Target, a YceI family protein from Chitinophagaceae: MKKLFIQTLTLIVLLTSCKKTNENKTEHYAINTPNTAIEWKGYLLSGYFNKGTFSVDGSDLRVKDGQVTGGSFSIPISSINVVNLDGPPKEQLESHLKSQDFFNILLHPTASFKITAVEPYSATGQDAVSGANYLITGRFTLLGVTKSISFPGRIIVAANTLQAEAMFTINRVDYGMSYAADPALGEHHILPTVDIHLNITATKQ

Starting binder, a 77-residue minibinder: MEEELEKLKKRNPKLYKQAKKLLEEAESDPSLSDSARESFLIFFKMFLEYVLQPDYDEEKAETVFENLVQLYEQLRR

Predicted starting complex, target first:
């Protein structure tokens, strides 16, 4: 009995030593702001559109075993940049977008996104982004209203870089952005749906 | 607006003093273009509208004022 107990203890120690080889560590990636774009496109009923960008400020992407496990992003409304107009019309639209009619920048200076799930996704021939490999779910906050949204995207994690691309739509009315959202306005109607195209570049810290 | 500023003075004298100082700085700031000054005045009127609401909240009013100050700094060159 004593000899068998000693041999059993030795085996337990060896088994626990083998289990230590399964350490997991979280790696952090920071958004490369110059190489990252959040593109938006909004439509009038006629099909005329305005388009532009936002930048990302402050981010943390967490990666474990080559997979994104979480992250958060802050989107300053002051970074809105209309790209289909120049000069005074551009300035006027940007001021209007910052006003109470749209982003209401004084009360809501930032929008935000917090990743809550990143799940494997089998790409189809009909995905908006070629090679979509993950379904990204997160809490999107706009005008102080938070909604969970999900969209497929392509996420590529390399040794020192992370690249992601996604294309999806949001409904601005769901967040209380209702200016000109009444279809009875006819030619002055601005569609509730907004096209979003994300191009994210991040660097391992 | 002079009338709205007098209402703010009665409601929150400390915030009034800060807001009036900011307005005077913006009106005389040589780093602002005419367009930038015009944009600031629009946002300043939005600030006054908010802080004069019947459902006034002092913590929110301070936050909105801080956001107005940040907008002013972004408008400067």
């Amino acid at each position: 009995m004593k000899k068998l107990f000693i041999q059993t203890l030795t085996l337990i120690v060896l088994l626990t030593s083998c289990k230590k080889t399964n350490e997991n560590k979280t790696e952090h990636y920071a958004i490369n702001t110059p190489n990252t774009a959040i593109e938006w496109k909004g439509y009038l009923l006629s099909g005329y559109f305005n388009k532009g960008t936002f930048s990302v400020d402050g981010s943390d992407l967490r990666v474990k075993d080559g997979q994104v496990t979480g992250g958060s992003f802050s989107i300053p409304i002051s970074s809105i940049n209309v790209v289909n107009l120049d000069g005074p019309p551009k300035e006027q639209l940007e001021s209007h977008l910052k006003s109470q009619d749209f982003f209401n920048i004084l009360l809501h200076p930032t929008a935000s996104f917090k990743i809550t799930a990143v799940e494997p996704y089998s790409a189809t021939g009909q995905d908006a982004v070629s090679g979509a490999n993950y379904l990204i779910t997160g809490r999107f906050t706009l005008l102080g209203v938070t909604k969970s949204i999900s969209f497929p995207g392509r996420i590529i994690v390399a040794a020192n870089t992370l690249q992601a691309e996604a294309m999806f739509t949001i409904n601005r009315v769901d967040y209380g952005m209702s200016y000109a959202a009444d279809p009875a306005l006819g030619e002055h109607h601005i569609l509730p749906t907004v096209d979003i195209h994300l191009n994210i570049t991040a660097t391992k810290q | 607006m002079e009338e709205e500023l007098e209402k703010l003075k009665k409601r929150n004298p400390k915030l009034y003093k800060q807001a009036k100082k900011l307005l005077e700085e913006a009106e005389s700031d040589p780093s602002l273009s005419d367009s930038a000054r015009e944009s600031f005045l629009i946002f300043f009127k939005m600030f006054l509208e908010y802080v004069l609401q019947p459902d006034y909240d002092e913590e929110k009013a301070e936050t909105v004022f801080e956001n107005l100050v940040q907008l002013y700094e972004q408008l400067r060159r």

The site comprises target residues S78, E91, S95 and K98 in helices, and S99, Q100, I105, L106, L107 and P109 in loops. All structures and binding outcomes here are computed, and none has been measured.

The binder starts with two helices against this surface. On helix 3, S35 hydrogen-bonds to target E91, F43 rests against K98 and I105, M46 against S99 and L106, and Y50 against L107. On helix 4, V64, L68 and L71 lie along the target's I105 to L107 stretch, N67 hydrogen-bonds to the L106 backbone, and Q74 to S78. Edits are always to the binder, and each candidate is compared with the baseline, the best design so far.

The first candidate carries M46->F. Predicted verdict: a much improved binder. The methionine on helix 3 lies against target S99 and L106, whereas the phenylalanine meets Q100, L106 and L107. Nearby, binder F43 gains contact with S99 and L106, though it and L71 lose I105. A broad, rigid ring probably covers the target's leucines better than a flexible chain does. F46 joins the baseline.

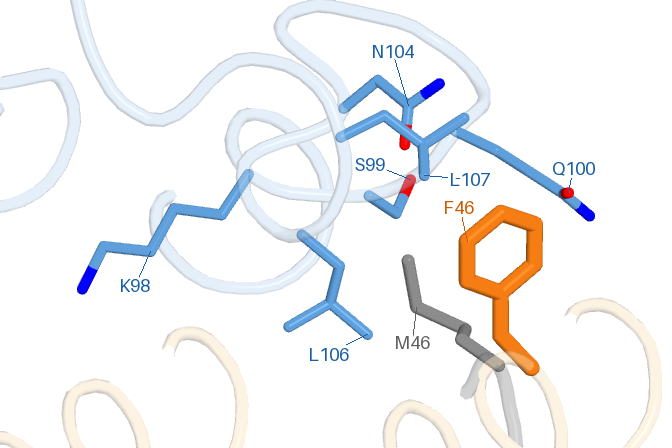
M46->F, with the old side chain in gray, the new in orange, and target residues including S99, Q100, L106 and L107 in blue. The close-ups each come from a single predicted structure, whose polar contacts are dashed; some don't hold up in repeat predictions, and the text doesn't count them.

The next candidate combines F47->Y, N67->Q, L68->H and Q74->G, and its computed binding is greatly worsened. The variant cannot be placed reliably, so only the old contacts offer clues. Binder F47 grazes target L106, L68 rests on it, N67 bonds to its backbone, and Q74 lies against S78. Added polarity beside the leucine or a misplaced amide could hurt, as could glycine in a helix. The baseline stands.

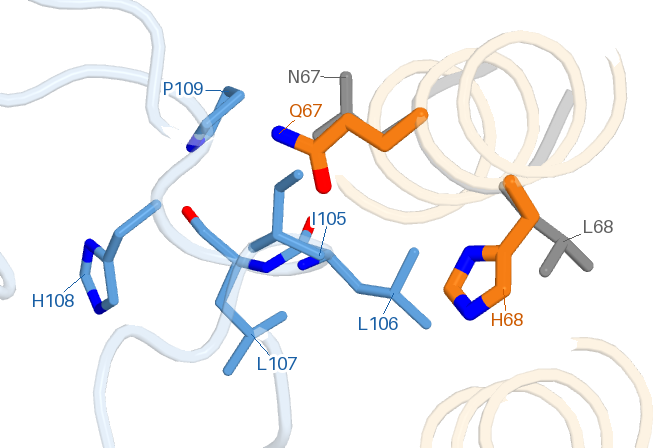
N67->Q and L68->H near target I105 to P109, with the variant overlaid on the earlier pose.

For binding to the target, S39->E, I42->T, F43->Y and Q74->E are together predicted to be beneficial. Position 39 trades a hydrogen bond to target S95 for a salt bridge with K98. Y43 hydrogen-bonds to the same lysine while its ring lies on I105 and L106. E74 hydrogen-bonds to S78, and T42 brushes S95, where isoleucine had no stable contact.

The pose shifts: binder S35 loses its bond to E91, and F46 exchanges Q100 and L107 for K98 and S99. Polar partners for the target's lysine plausibly help, though no edit can be credited alone. All four enter the baseline.

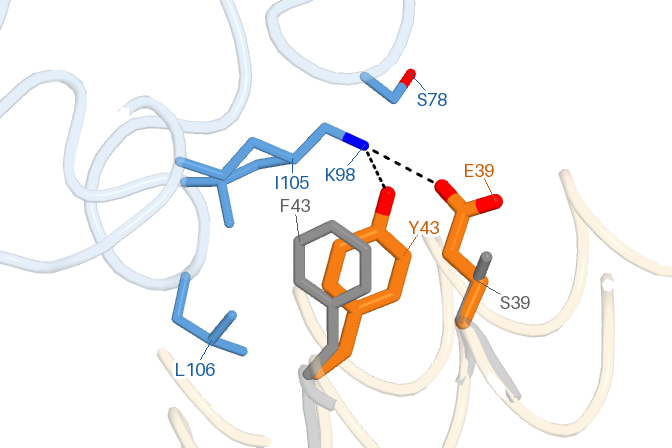
F43->Y and S39->E near target K98, I105 and L106, with the old binder overlaid on the new pose.

With Y43->F, Q53->Y, N67->A and E74->D, the predicted call is sharply reduced binding. No dependable pose emerges. Phenylalanine lacks the hydroxyl that bonds to target K98, alanine cannot bond to the L106 backbone, and aspartate may fall short of S78. Binder Q53, in a loop, only skims Q100. Since F43 was accommodated earlier, the combined loss of polar anchors seems likelier to matter than that reversal alone. The edits are dropped.

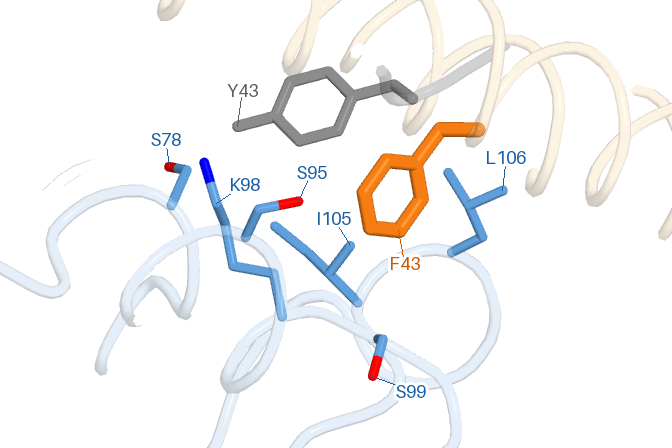
Y43->F among target S78, K98, I105 and L106.

Another candidate carries Y43->M, F46->Y, V64->A and N67->Y. Predicted verdict: a severely impaired binder. Its position on the target is uncertain. All four original residues touch target L106, and the edits remove a ring at 43, add a hydroxyl at 46, shrink 64 and replace the bonding amide at 67 with a bulky ring. The fit around that leucine is probably disrupted, and the baseline is kept.

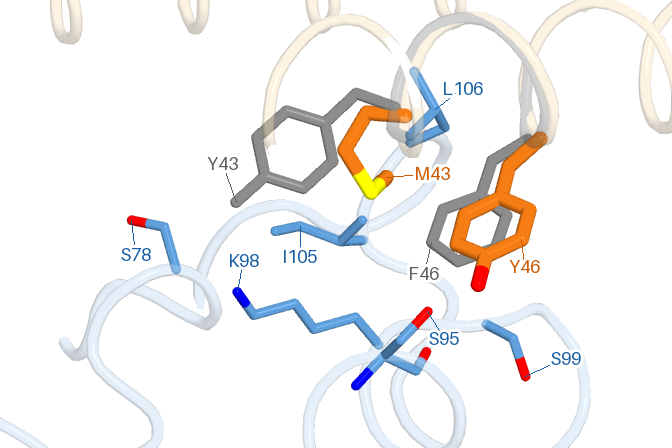
F46->Y and Y43->M near target K98, S99, I105 and L106, with the variant overlaid on the earlier pose.

The computed binding verdict for Q53->Y with V64->H is much worse. Here too the complex is unresolved. Binder Q53 is marginal, at the edge of target Q100, whereas V64 nestles against L106 and L107. A larger, polar histidine may suit those leucines poorly, although the tyrosine cannot be cleared. Neither edit is retained.

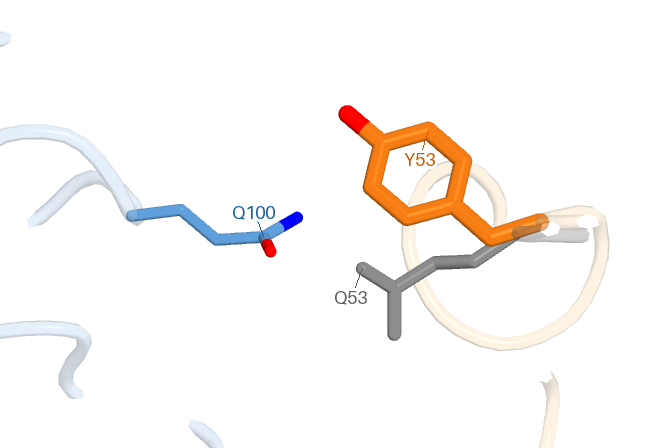
Q53->Y beside target Q100, with the variant overlaid on the earlier pose.

Y43->G with Y50->H is predicted to be very harmful to binding. Glycine gives up the bond to target K98 and the contact with I105, and scarcely reaches L106. H50 keeps L107, adds Q100 and hydrogen-bonds to N104, but binder L68 and L71 lose their hold on the target's nonpolar patch. A new bond at the rim apparently cannot repay lost packing at the centre. The baseline is unchanged.

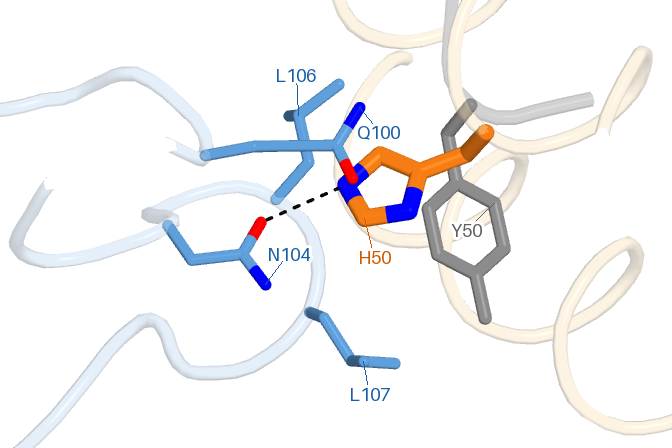
Y50->H near target Q100, N104, L106 and L107.

For Y43->K with F46->L, the prediction is a steep fall in binding. No trustworthy arrangement is found. Both original rings lie between target K98 and L106. Lysine at 43 would bring a positive charge close to K98, and leucine at 46 offers less surface than phenylalanine. Either could contribute, and both are discarded.

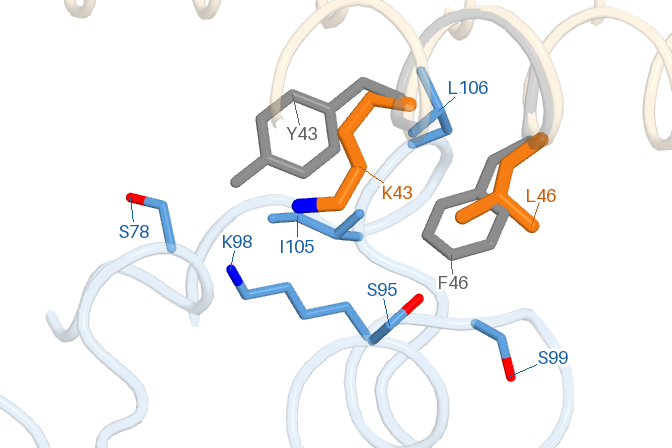
F46->L and Y43->K near target K98, S99, I105 and L106, with the variant overlaid on the earlier pose.

The Y43->W and V64->L candidate is predicted to be a greatly impaired binder. Its pose is undetermined. Both edits enlarge side chains that already touch target L106, and tryptophan also removes the hydroxyl that bonds to K98. Crowding is a reasonable suspicion, since extra nonpolar bulk helps only where there is room. The baseline holds.

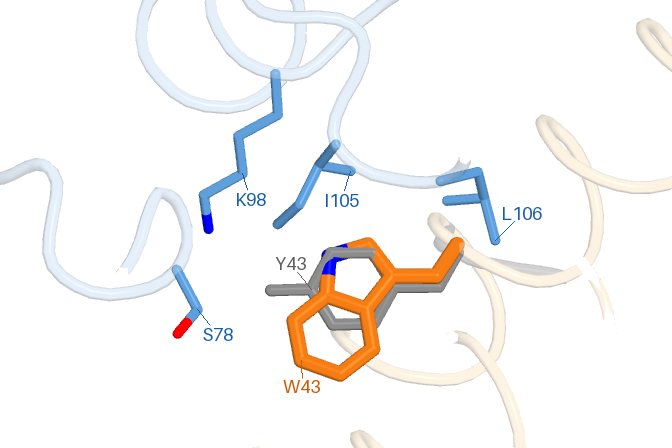
Y43->W near target K98, I105 and L106, with the variant overlaid on the earlier pose.

With F46->K and L71->A, modelled binding is greatly worsened. The variant finds no well-defined seat. In the baseline, F46 spans target K98, S99 and L106, while L71 covers I105 and L106. A positive charge beside K98 and a much shorter side chain on helix 4 would plausibly weaken both sides of the patch. These edits are set aside.

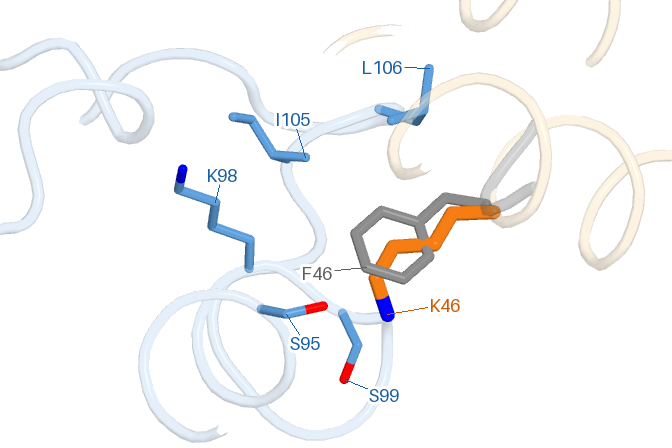
F46->K near target K98, S99 and L106, with the variant overlaid on the earlier pose.

The set E39->D, E49->Y, L68->I and E74->D is expected to do binding great harm. No reliable contacts can be read from it. The aspartates keep their charge but shorten the reach toward target K98 and S78. Isoleucine changes the shape presented to L106, and tyrosine replaces a glutamate that just skirts Q100. Even chemically similar replacements may miss the required geometry, but the cause is not isolated. The baseline stays.

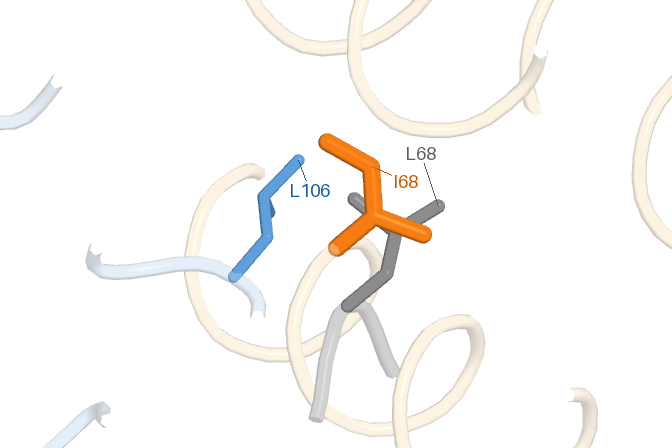
L68->I beside target L106.

For F46->M, L68->N, L71->P and E74->A, the predicted call is far weaker binding. The binder's placement is unclear. The edits undo the earlier gain at 46, put a polar amide against target L106 and remove the bond to S78. Proline at 71 may also distort helix 4 where it meets I105 and L106. None is carried forward.

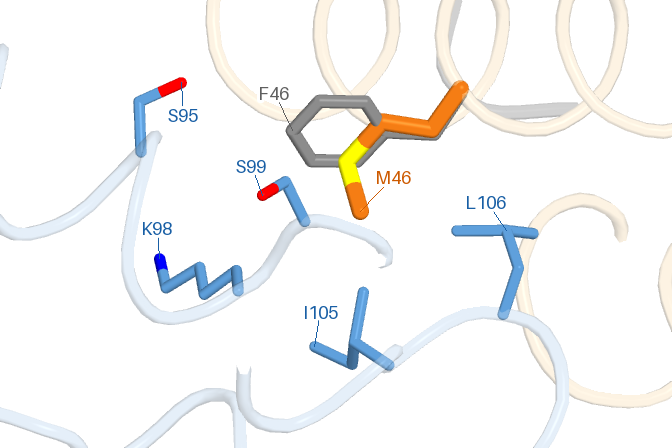
F46->M near target K98, S99 and L106, with the variant overlaid on the earlier pose.

A candidate with E49->Y alone is computed to be a much poorer binder. The glutamate on helix 3 hardly reaches target Q100, whereas the tyrosine settles against it, and binder F46 gains I105. These contacts do not explain the loss. E49 is retained, and this edit may also have contributed to the earlier decline of the set containing it.

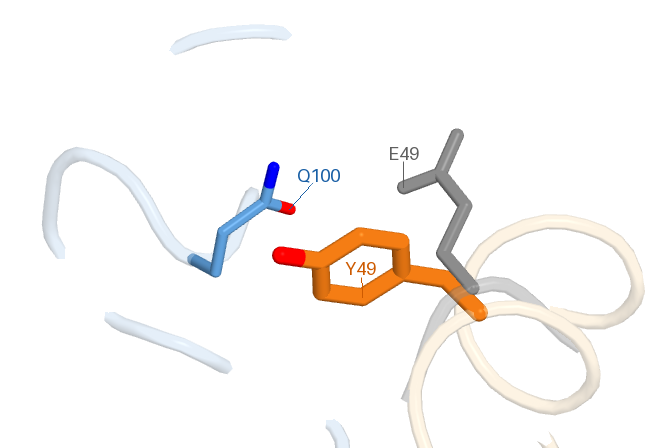
E49->Y beside target Q100.

The predicted binding verdict for F47->K, E49->V, V64->K and L68->Y is far worse. No credible pose results. Lysines replace nonpolar residues near target L106, a bulky tyrosine replaces the leucine resting on it, and the glutamate near Q100 is lost again. Burying charge against leucine is generally costly and may be part of the cause. The baseline remains.

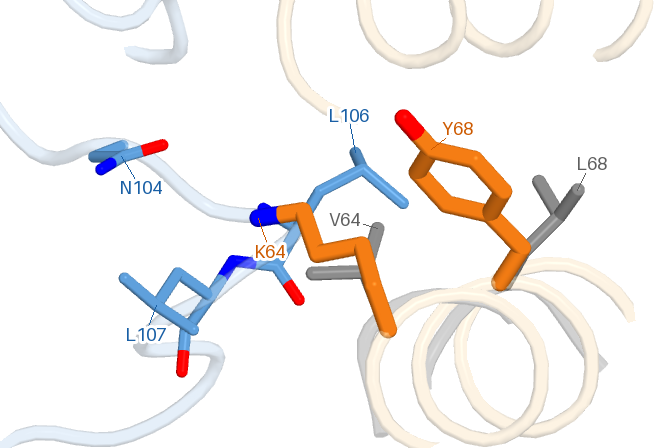
V64->K and L68->Y near target N104, L106 and L107, with the variant overlaid on the earlier pose.

E38->K with Y50->F is predicted to benefit binding. Binder E38 has no lasting target contact, whereas K38 forms a salt bridge with E91, turning a like charge into a complementary one. F50 keeps the tyrosine's contact with L107, so the hydroxyl appears dispensable. The salt bridge is the visible change, but the edits are not tested separately. Both join the baseline.

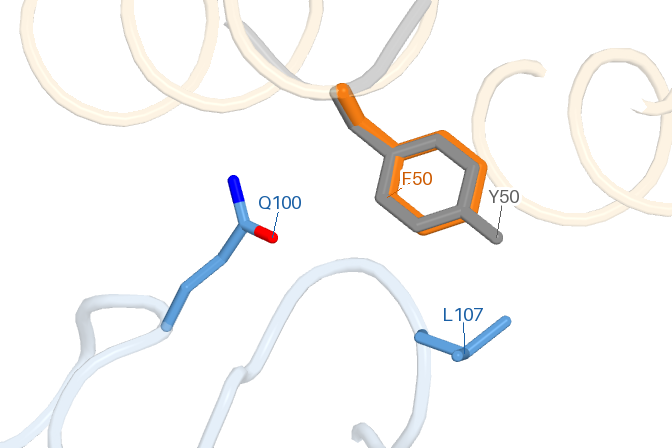
Y50->F near target Q100 and L107.

With F46->I and F50->V, the computed call is greatly reduced binding. I46 still touches target K98, S99 and L106, and V50 touches L107 and now Q100. Binder T42 and F47 gain contact with S95 and L106 respectively, while Y43 loses L106. Although most partners persist, small beta-branched side chains probably cover them less well than rings do. Both phenylalanines stay.

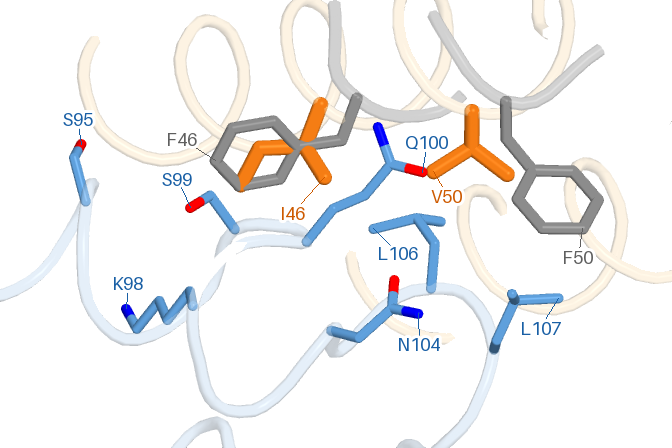
F46->I and F50->V near target K98, S99, Q100, L106 and L107.

The best design overall carries E38->K, S39->E, I42->T, F43->Y, M46->F, Y50->F and Q74->E. It has a confidently modelled interface and is predicted to bind far better than the start.

Final binder: MEEELEKLKKRNPKLYKQAKKLLEEAESDPSLSDSARKEFLTYFKFFLEFVLQPDYDEEKAETVFENLVQLYEELRR

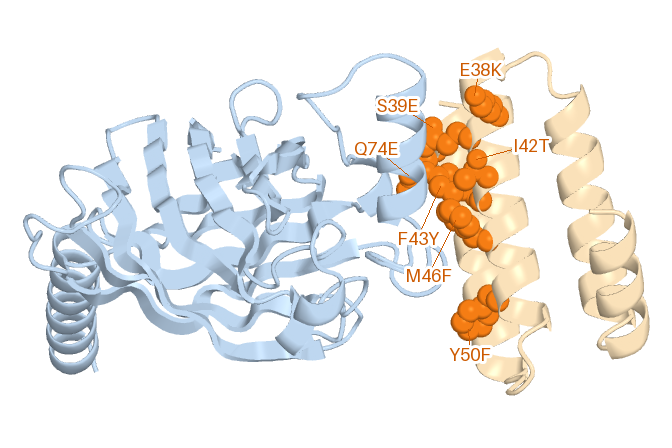
The whole final complex, with the target in pale blue, the binder in pale orange, and side chains that differ from the start as orange spheres.

The predictions favor a binder that closely covers target I105, L106 and L107. Helix 3 supplies rings: phenylalanine at 46, the only gain traced to a single edit, phenylalanine at 50, and tyrosine at 43, whose hydroxyl also reaches K98. Helix 4 supplies aliphatic V64, L68 and L71, with N67 bonding to the L106 backbone. Around this core, the favored design pairs binder K38 with target E91, E39 with K98, and E74 with S78.

The predictions disfavor tyrosine at 49, despite its added contact. Less certainly, because these edits come in groups, they argue against shrinking the rings, placing charge or extra bulk around L106, shortening the glutamates at 39 and 74, replacing N67, and putting glycine or proline in the contacting helices.